Designing a minibinder against Vibrio vulnificus glycine cleavage system H protein

A phenylalanine on a β-strand is the lone aromatic residue at this site on the target, glycine cleavage system H protein from Vibrio vulnificus. Around it lie valines, acidic side chains and a helical segment bearing a proline.

Target sequence: MDKTLKFTESHEWVRDNGDGTVTIGISEHAQEMLGDVVFVELPELEAEIEAGESFSLVESVKAASDIYAPVTGEVVEVNEELSDSPELINEEPYEGGWIVKVKLSDPSELDNLKDAEEYLNSIEED

Starting binder, 66 residues: SRRRPRTSRERRRHEERKERMRMAILEMLQAIQYILETMDLSDEEREDLEEMYEYLKKEYREVAKQ

Predicted starting complex, target first:
């Protein structure tokens, strides 16, 4: 796992791409809790998302989970591979399993997120 | 014949049928997963069920996309 990732309480990760955009997905822990992912409901390009708002739905064999926006911004890319290969979320949660890329409206929102060490400590009790 | 616009009642019924199909496929996936996790299977039996499981995951995706 890339130790520069930021995390939410609801197990979304955020990668700062360094160009005013971020990449967002769900953590290794989140995909383990979900089980085999069978469908991902992707947002539309140019959709506006607001921090804390659900922007996507991940469906597994045993559960469906809302994916909450870690930041506010505009969706500039969606991982269309997930339409045919949703198992990438299980197999490569931090790599091929990314969900969206978002152009930040408020970069300071990254400061509200957990760093990797804080996140890993928060899930060790599982 | 003329193309007829889909009414809100027809669209609701289509969505209800789609939902029923998704739930039926999901129940089959759950049953196969239970068998794979709890039963003592031959190599051939396991392989056959895993193939069916992969097929049904693909079918779920196709119905969910509609």
């Amino acid at each position: 796992m890339d130790k520069t990732l930021k995390f939410t309480e609801s197990h979304e990760w955020v990668r700062d791409n360094g160009d005013g955009t971020v990449t967002i997905g769900i953590s290794e822990h989140a995909q383990e809790m979900l089980g085999d992912v069978v469908f991902v409901e992707l947002p539309e390009l140019e959709a506006e998302i607001e921090a804390g708002e659900s922007f996507s739905l991940v469906e597994s064999v045993k559960a469906a989970s809302d994916i909450y926006a870690p930041v506010t911004g505009e969706v500039v890319e969606v991982n269309e591979e997930l339409s045919d290969s949703p198992e990438l979320i299980n197999e490569e949660p931090y790599e091929g399993g990314w969900i969206v890329k978002v152009k930040l409206s408020d970069p300071s929102e990254l400061d509200n997120l957990k760093d990797a060490e804080e996140y890993l400590n928060s899930i060790e009790e599982d | 014949s003329r193309r007829r616009p889909r009414t809100s009642r027809e669209r609701r019924r289509h969505e209800e049928r789609k939902e029923r199909m998704r739930m039926a496929i999901l129940e089959m996936l759950q049953a196969i997963q239970y068998i794979l996790e709890t039963m003592d299977l031959s190599d051939e039996e396991r392989e056959d069920l895993e193939e069916m499981y992969e097929y049904l995951k693909k079918e779920y995706r196709e119905v969910a996309k509609q």

The binder's first helix lies against target Glu59 and Val61. Its second runs past target Asp36, Val38 and Phe39 to Ser83, Asp84 and Pro86. All structures and outcomes here are computed predictions, with nothing measured in a laboratory. Each round alters the incumbent, the best design so far, and changes carry forward only where stated.

Round 1. Q: Binder Leu29 rests on target Val61, and binder Ala64 on target Phe39. What follows from Leu29→Glu with Ala64→Asp? A: Predicted binding is greatly reduced. The binder cannot be placed reliably, so there are no new contacts to read. Carboxylates probably fare badly against these nonpolar patches on an acidic site, though either change could be responsible.

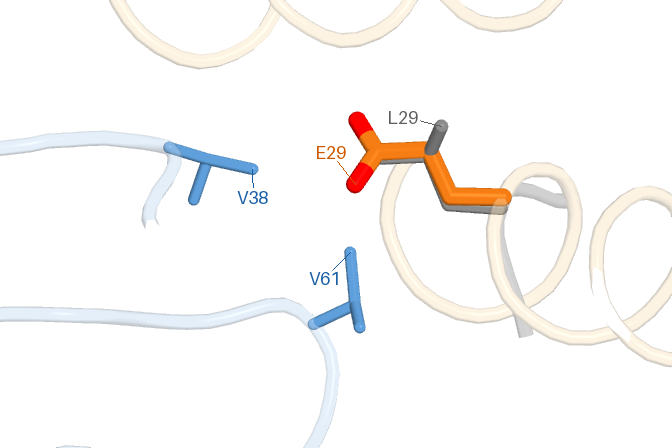
Leu29→Glu, with the old side chain gray, the new one orange, and target Val38 and Val61 blue. Here and below, any dashes link polar atoms that lie close in one sampled model; the text goes by what most predictions agree on, which may be fewer bonds.

Round 2. Q: Binder Leu26, on the first helix, touches target Val61, while binder Met39, in a loop, has no lasting contact. How do Leu26→Ile and Met39→Tyr fare? A: Predicted binding is improved, and both enter the incumbent. Ile26 grazes target Val38, Ser60 and Val61, Tyr39 finds no partner, and binder Arg61 gains a hydrogen bond to the target Ser83 backbone. Isoleucine's branching may seat the helix better, but neither change is tested alone.

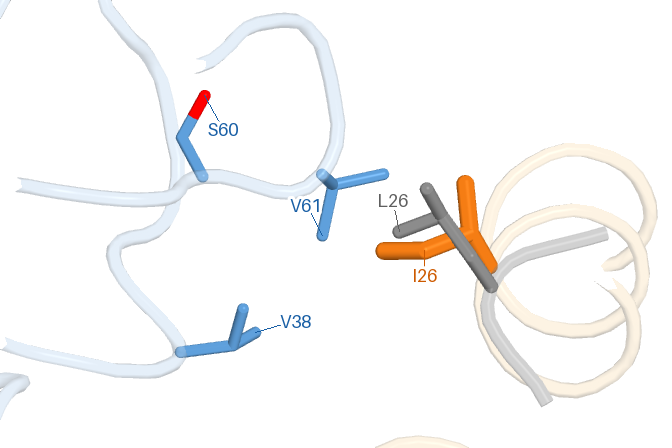
Leu26→Ile beside target Val38, Ser60 and Val61.

Round 3. Q: On the second helix, binder Tyr60 lies against target Val38, Phe39 and Glu59, hydrogen-bonding to the glutamate. What does Tyr60→Trp do? A: The variant is predicted to bind far more weakly. No dependable bound arrangement emerges. Tryptophan is bulkier and lacks the hydroxyl, suggesting that an aromatic ring alone is not enough.

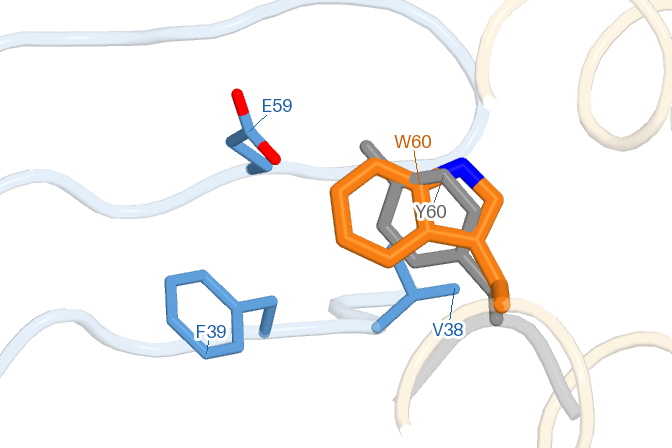
Tyr60→Trp with target Val38, Phe39 and Glu59.

Round 4. Q: The binder's Glu16 and Glu59, one on each helix, make no steady contact. What comes of Glu16→Ala with Glu59→Leu? A: Predicted binding is essentially unchanged. Neither replacement engages the target, and binder Arg61 loses its bond to target Ser83 without evident cost.

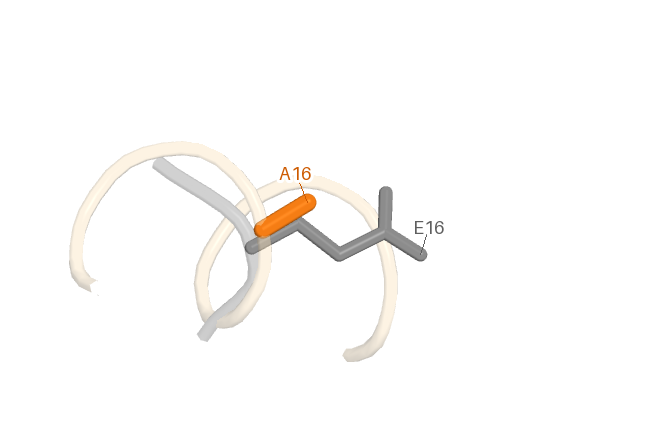
Glu16→Ala, with no target residue nearby.

Round 5. Q: Binder Arg61, on the second helix, hydrogen-bonds to the backbone of target Ser83 and Asp84 and leans on Asp84 and Pro86. What about Arg61→Asn? A: Predicted binding is greatly improved, making this the incumbent. Asn61 bonds to the backbone of target Val38 and Ser83 and still touches Pro86, while binder Lys65 gains contact with target Phe39. The short amide, able to donate and accept hydrogen bonds, appears well suited to bridging the target's strand and helical segment.

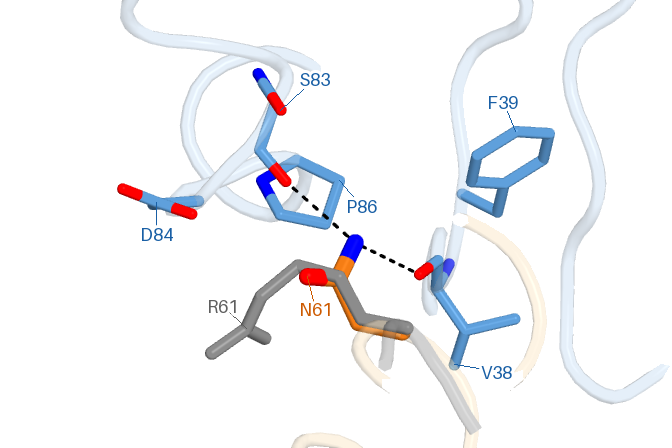
Arg61→Asn among target Val38, Phe39, Ser83, Asp84 and Pro86.

Round 6. Q: Binder His14, on the first helix, has no regular target partner. Does His14→Phe matter? A: The design is predicted to bind about as before. Phe14 also stays clear of the target. A salt bridge appears between binder Arg22 and target Glu59, but brings no net gain.

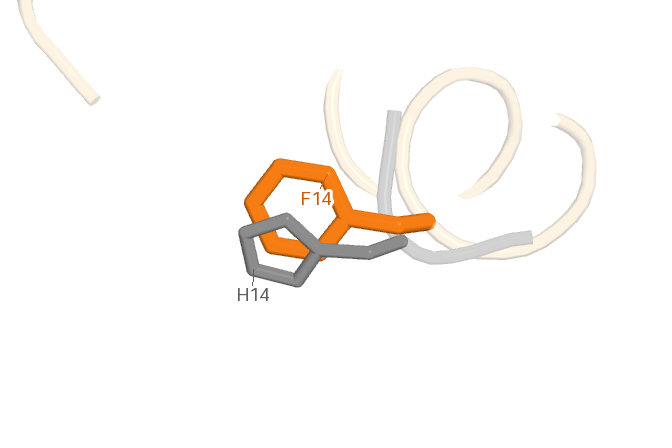
His14→Phe, away from the target.

Round 7. Q: Binder Asn61 links the backbone of target Val38 and Ser83 and touches Pro86. What happens with Asn61→Met? A: Predicted binding is sharply reduced. Met61 keeps only the Pro86 contact, and binder Lys65 leaves target Phe39. Nonpolar packing apparently cannot replace the amide's hydrogen bonds.

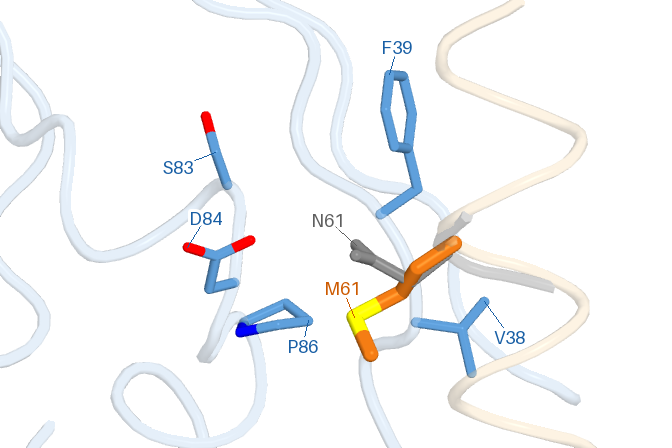
Asn61→Met among target Val38, Phe39, Ser83, Asp84 and Pro86.

Round 8. Q: Binder Ile26 brushes target Ser60 and Val61, and binder Glu62 sits near the similarly charged target Asp84. How do Ile26→Asn and Glu62→Met compare? A: The variant is predicted to bind more weakly. Asn26 hydrogen-bonds to the target Val61 backbone, Met62 has no steady contact, and binder Tyr60 stops packing against target Glu59. Losing a nonpolar side chain at 26 may outweigh the new bond and the relief of repulsion, though the changes cannot be separated.

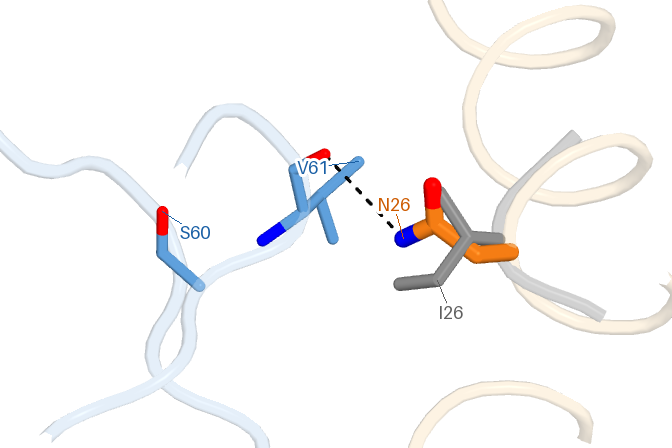
Ile26→Asn beside target Ser60 and Val61.

Round 9. Q: Binder Tyr60 contacts target Val38, Phe39 and Glu59, and binder Ala64 shares Phe39. What results from Tyr60→Glu with Ala64→Leu? A: Predicted binding is much reduced. Glu60 still touches target Val38 but puts negative charge near target Glu59, while Leu64 meets that glutamate and Phe39. Trading a ring and its hydrogen bond for repulsion is a likely cause, and leucine's bulk may contribute.

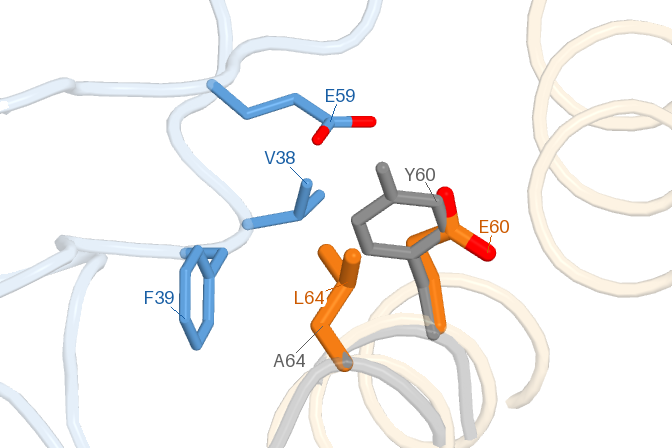
Tyr60→Glu and Ala64→Leu with target Val38, Phe39 and Glu59.

Round 10. Q: Binder Glu10, early in the first helix, holds no contact with the target. What is the effect of Glu10→Gly? A: Predicted binding stays about level. Gly10 makes no contact either, and any loosening of the helix is probably too remote to matter.

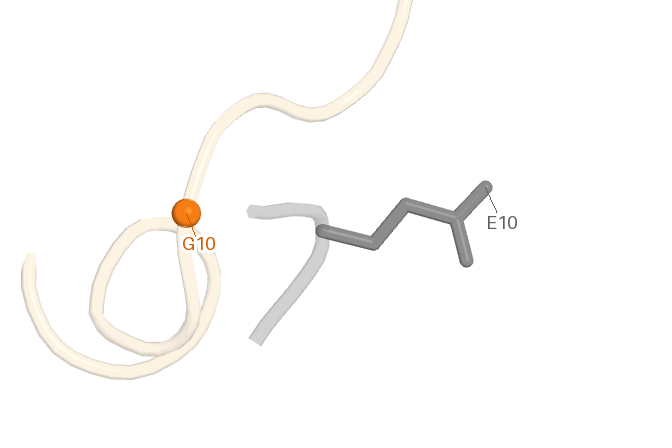
Glu10→Gly, with the old binder overlaid on the new pose and no target residue nearby.

Round 11. Q: Binder Arg6 occupies a loop and lacks a steady target partner. Does Arg6→Lys make a difference? A: There is no appreciable change in predicted binding. Lys6 keeps the positive charge and likewise stays outside the interface.

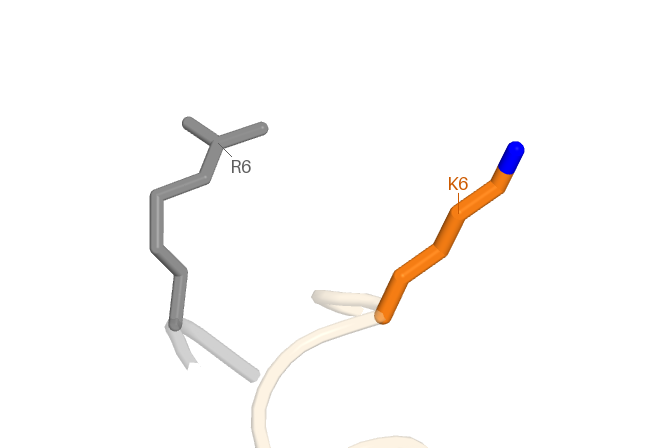
Arg6→Lys, away from the target, with the old binder laid over the new pose.

Round 12. Q: Binder Asn61 bridges target Val38 and Ser83, while binder Lys65 touches target Phe39 and pairs with Asp84. What do Asn61→Met and Lys65→Gly do together? A: This design is predicted to bind far more weakly. Met61 touches only target Pro86, and Gly65 scarcely reaches Phe39. Binder Tyr60 loses its packing on target Glu59, and binder Glu62 no longer sits near target Asp84. Methionine alone causes a large loss in round 7, so glycine's share is unknown.

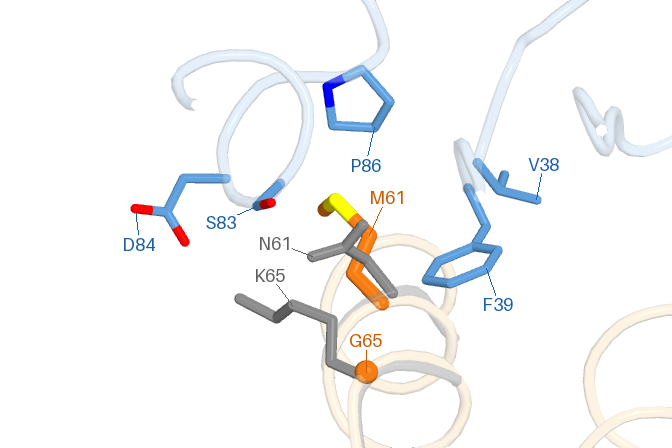
Asn61→Met and Lys65→Gly among target Val38, Phe39, Ser83, Asp84 and Pro86.

Round 13. Q: Binder Leu41 lies in the loop between the helices, without lasting target contact. How does Leu41→Val fare? A: Predicted binding is about the same. The binder shifts on the target, but Val41 remains unengaged.

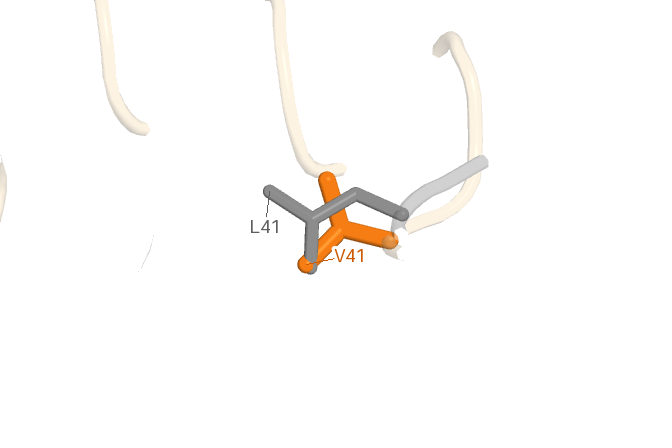
Leu41→Val, with no target residue in range.

Round 14. Q: In the incumbent, neither Arg22 on the first helix nor Lys58 on the second steadily contacts the target. What follows from Arg22→Lys with Lys58→Leu? A: The variant is predicted to bind more tightly and becomes the incumbent. Lys22 forms a salt bridge with target Glu59, while Leu58 has no partner. Binder Lys65 trades its contact with target Phe39 for a bond to the Ser83 backbone, and binder Tyr60 stops packing on target Glu59 but keeps its hydrogen bond. The salt bridge may help, although a similar one brings no gain in round 6 and Leu58 could act indirectly.

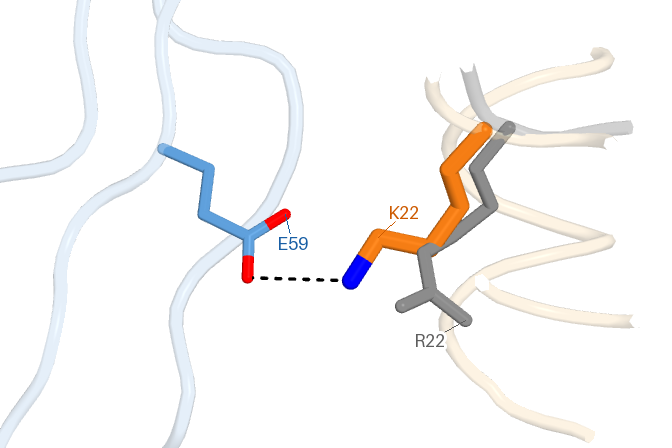
Arg22→Lys beside target Glu59.

Round 15. Q: Binder Tyr60 covers target Val38 and Phe39 and bonds to target Glu59, while binder Ala64 also meets Phe39. What comes of Tyr60→Val with Ala64→Gly? A: Predicted binding is heavily reduced. Val60 reaches only Val38, Gly64 hardly meets Phe39, and binder Lys65 loses its bond to target Ser83. The smaller residues probably leave the phenylalanine poorly covered, and glycine may also weaken the helix.

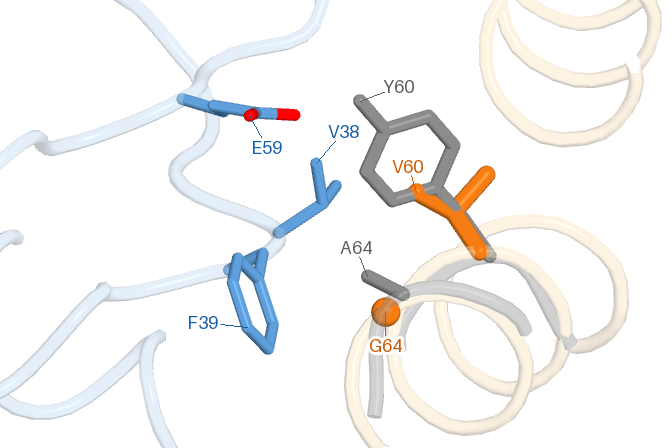
Tyr60→Val and Ala64→Gly with target Val38, Phe39 and Glu59.

Round 16. Q: Along the second helix, binder Lys57 rests on target Val38 and binder Ala64 on target Phe39. What about Lys57→Leu with Ala64→Leu? A: Much weaker binding is predicted. The binder moves, bringing Leu57 to target Asp36 and Leu64 to target Asp84 and Pro86. Binder Gln30 and Tyr53 gain packing on target Val61, and binder Tyr60 bonds to the target Val38 backbone. However, binder Lys22, Ile26 and Tyr60 lose target Glu59, Val61 and Phe39, respectively. Bulk at 64 may displace the helix, but Leu64 stays on Phe39 in round 9, so the accompanying change probably matters too.

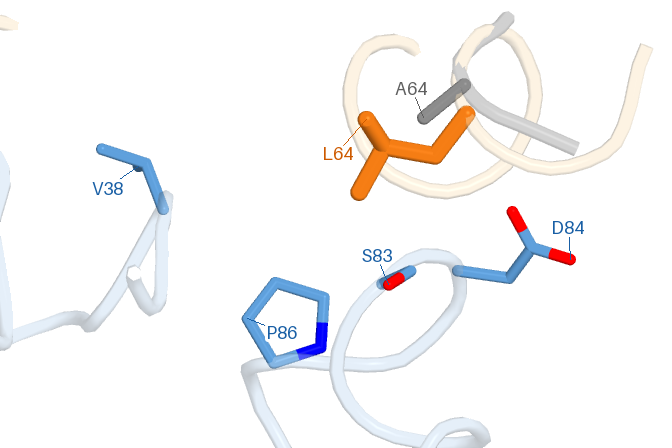
Ala64→Leu with target Val38, Ser83, Asp84 and Pro86, the old binder overlaid on the new pose.

Round 17. Q: Binder Tyr34, on the first helix, has no persistent target contact. What does Tyr34→Phe do? A: It leaves predicted binding practically unchanged. Phe34 has no target partner either, so the hydroxyl seems dispensable.

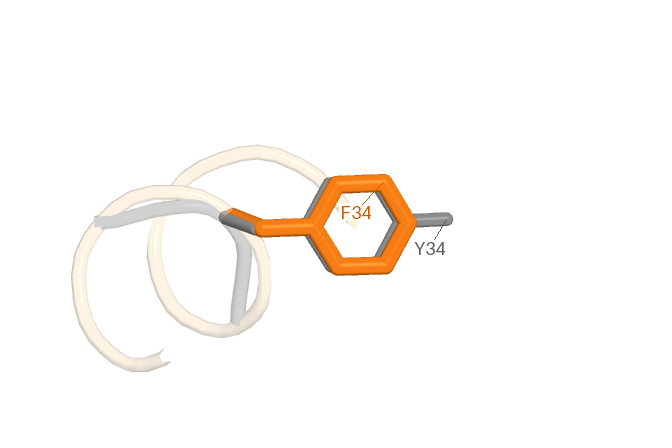
Tyr34→Phe, with no target residue close by.

Round 18. Q: Binder Lys22 pairs with target Glu59, and binder Ile26 sits against target Val61. What happens when Lys22→Arg and Ile26→Leu restore the starting residues? A: Predicted binding is reduced. Arg22 does not hold the salt bridge, Leu26 still touches Val61, and binder Gln30 and Tyr53 gain packing on that valine. The lost bridge, the altered shape at 26, or both may account for the decline.

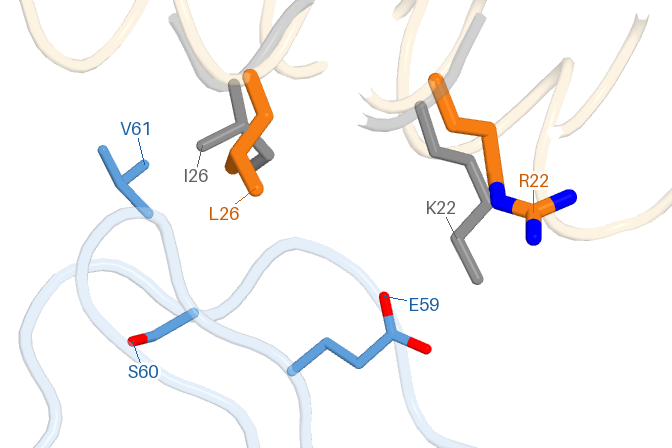
Lys22→Arg and Ile26→Leu with target Glu59, Ser60 and Val61.

The best design is the incumbent from round 14, carrying Arg22→Lys, Leu26→Ile, Met39→Tyr, Lys58→Leu and Arg61→Asn. It is predicted to bind far more tightly than the starting design, and its interface is modelled with confidence.

Final sequence: SRRRPRTSRERRRHEERKERMKMAIIEMLQAIQYILETYDLSDEEREDLEEMYEYLKLEYNEVAKQ

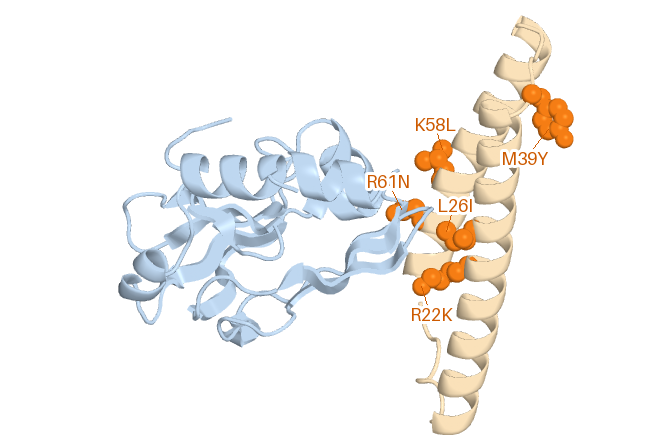
The final complex, with the target pale blue, the binder pale orange and side chains that differ from the start as orange spheres.

Against this target, the predictions most clearly favor asparagine at binder position 61, bridging the backbone of target Val38 and Ser83, and tyrosine at binder position 60, covering target Val38 and Phe39 while bonding to Glu59. Alanine at binder position 64 appears to suit target Phe39, although it is never changed alone.

On the first helix, paired changes favor binder Lys22 opposite target Glu59, and nonpolar Ile26 and Leu29 against target Val61. Other contacts are present but not individually tested: binder Gln30 with the target Val61 backbone, binder Tyr53 with target Asp36, binder Lys57 with target Val38, and binder Lys65 with target Ser83 and Asp84.

In the binder, the predictions disfavor tryptophan at 60 and methionine or arginine at 61. With less certainty about individual causes, they also disfavor acids at 29, 60 or 64, asparagine at 26, and resizing the residues facing target Phe39. Rounds that change only positions outside the interface leave predicted binding about the same.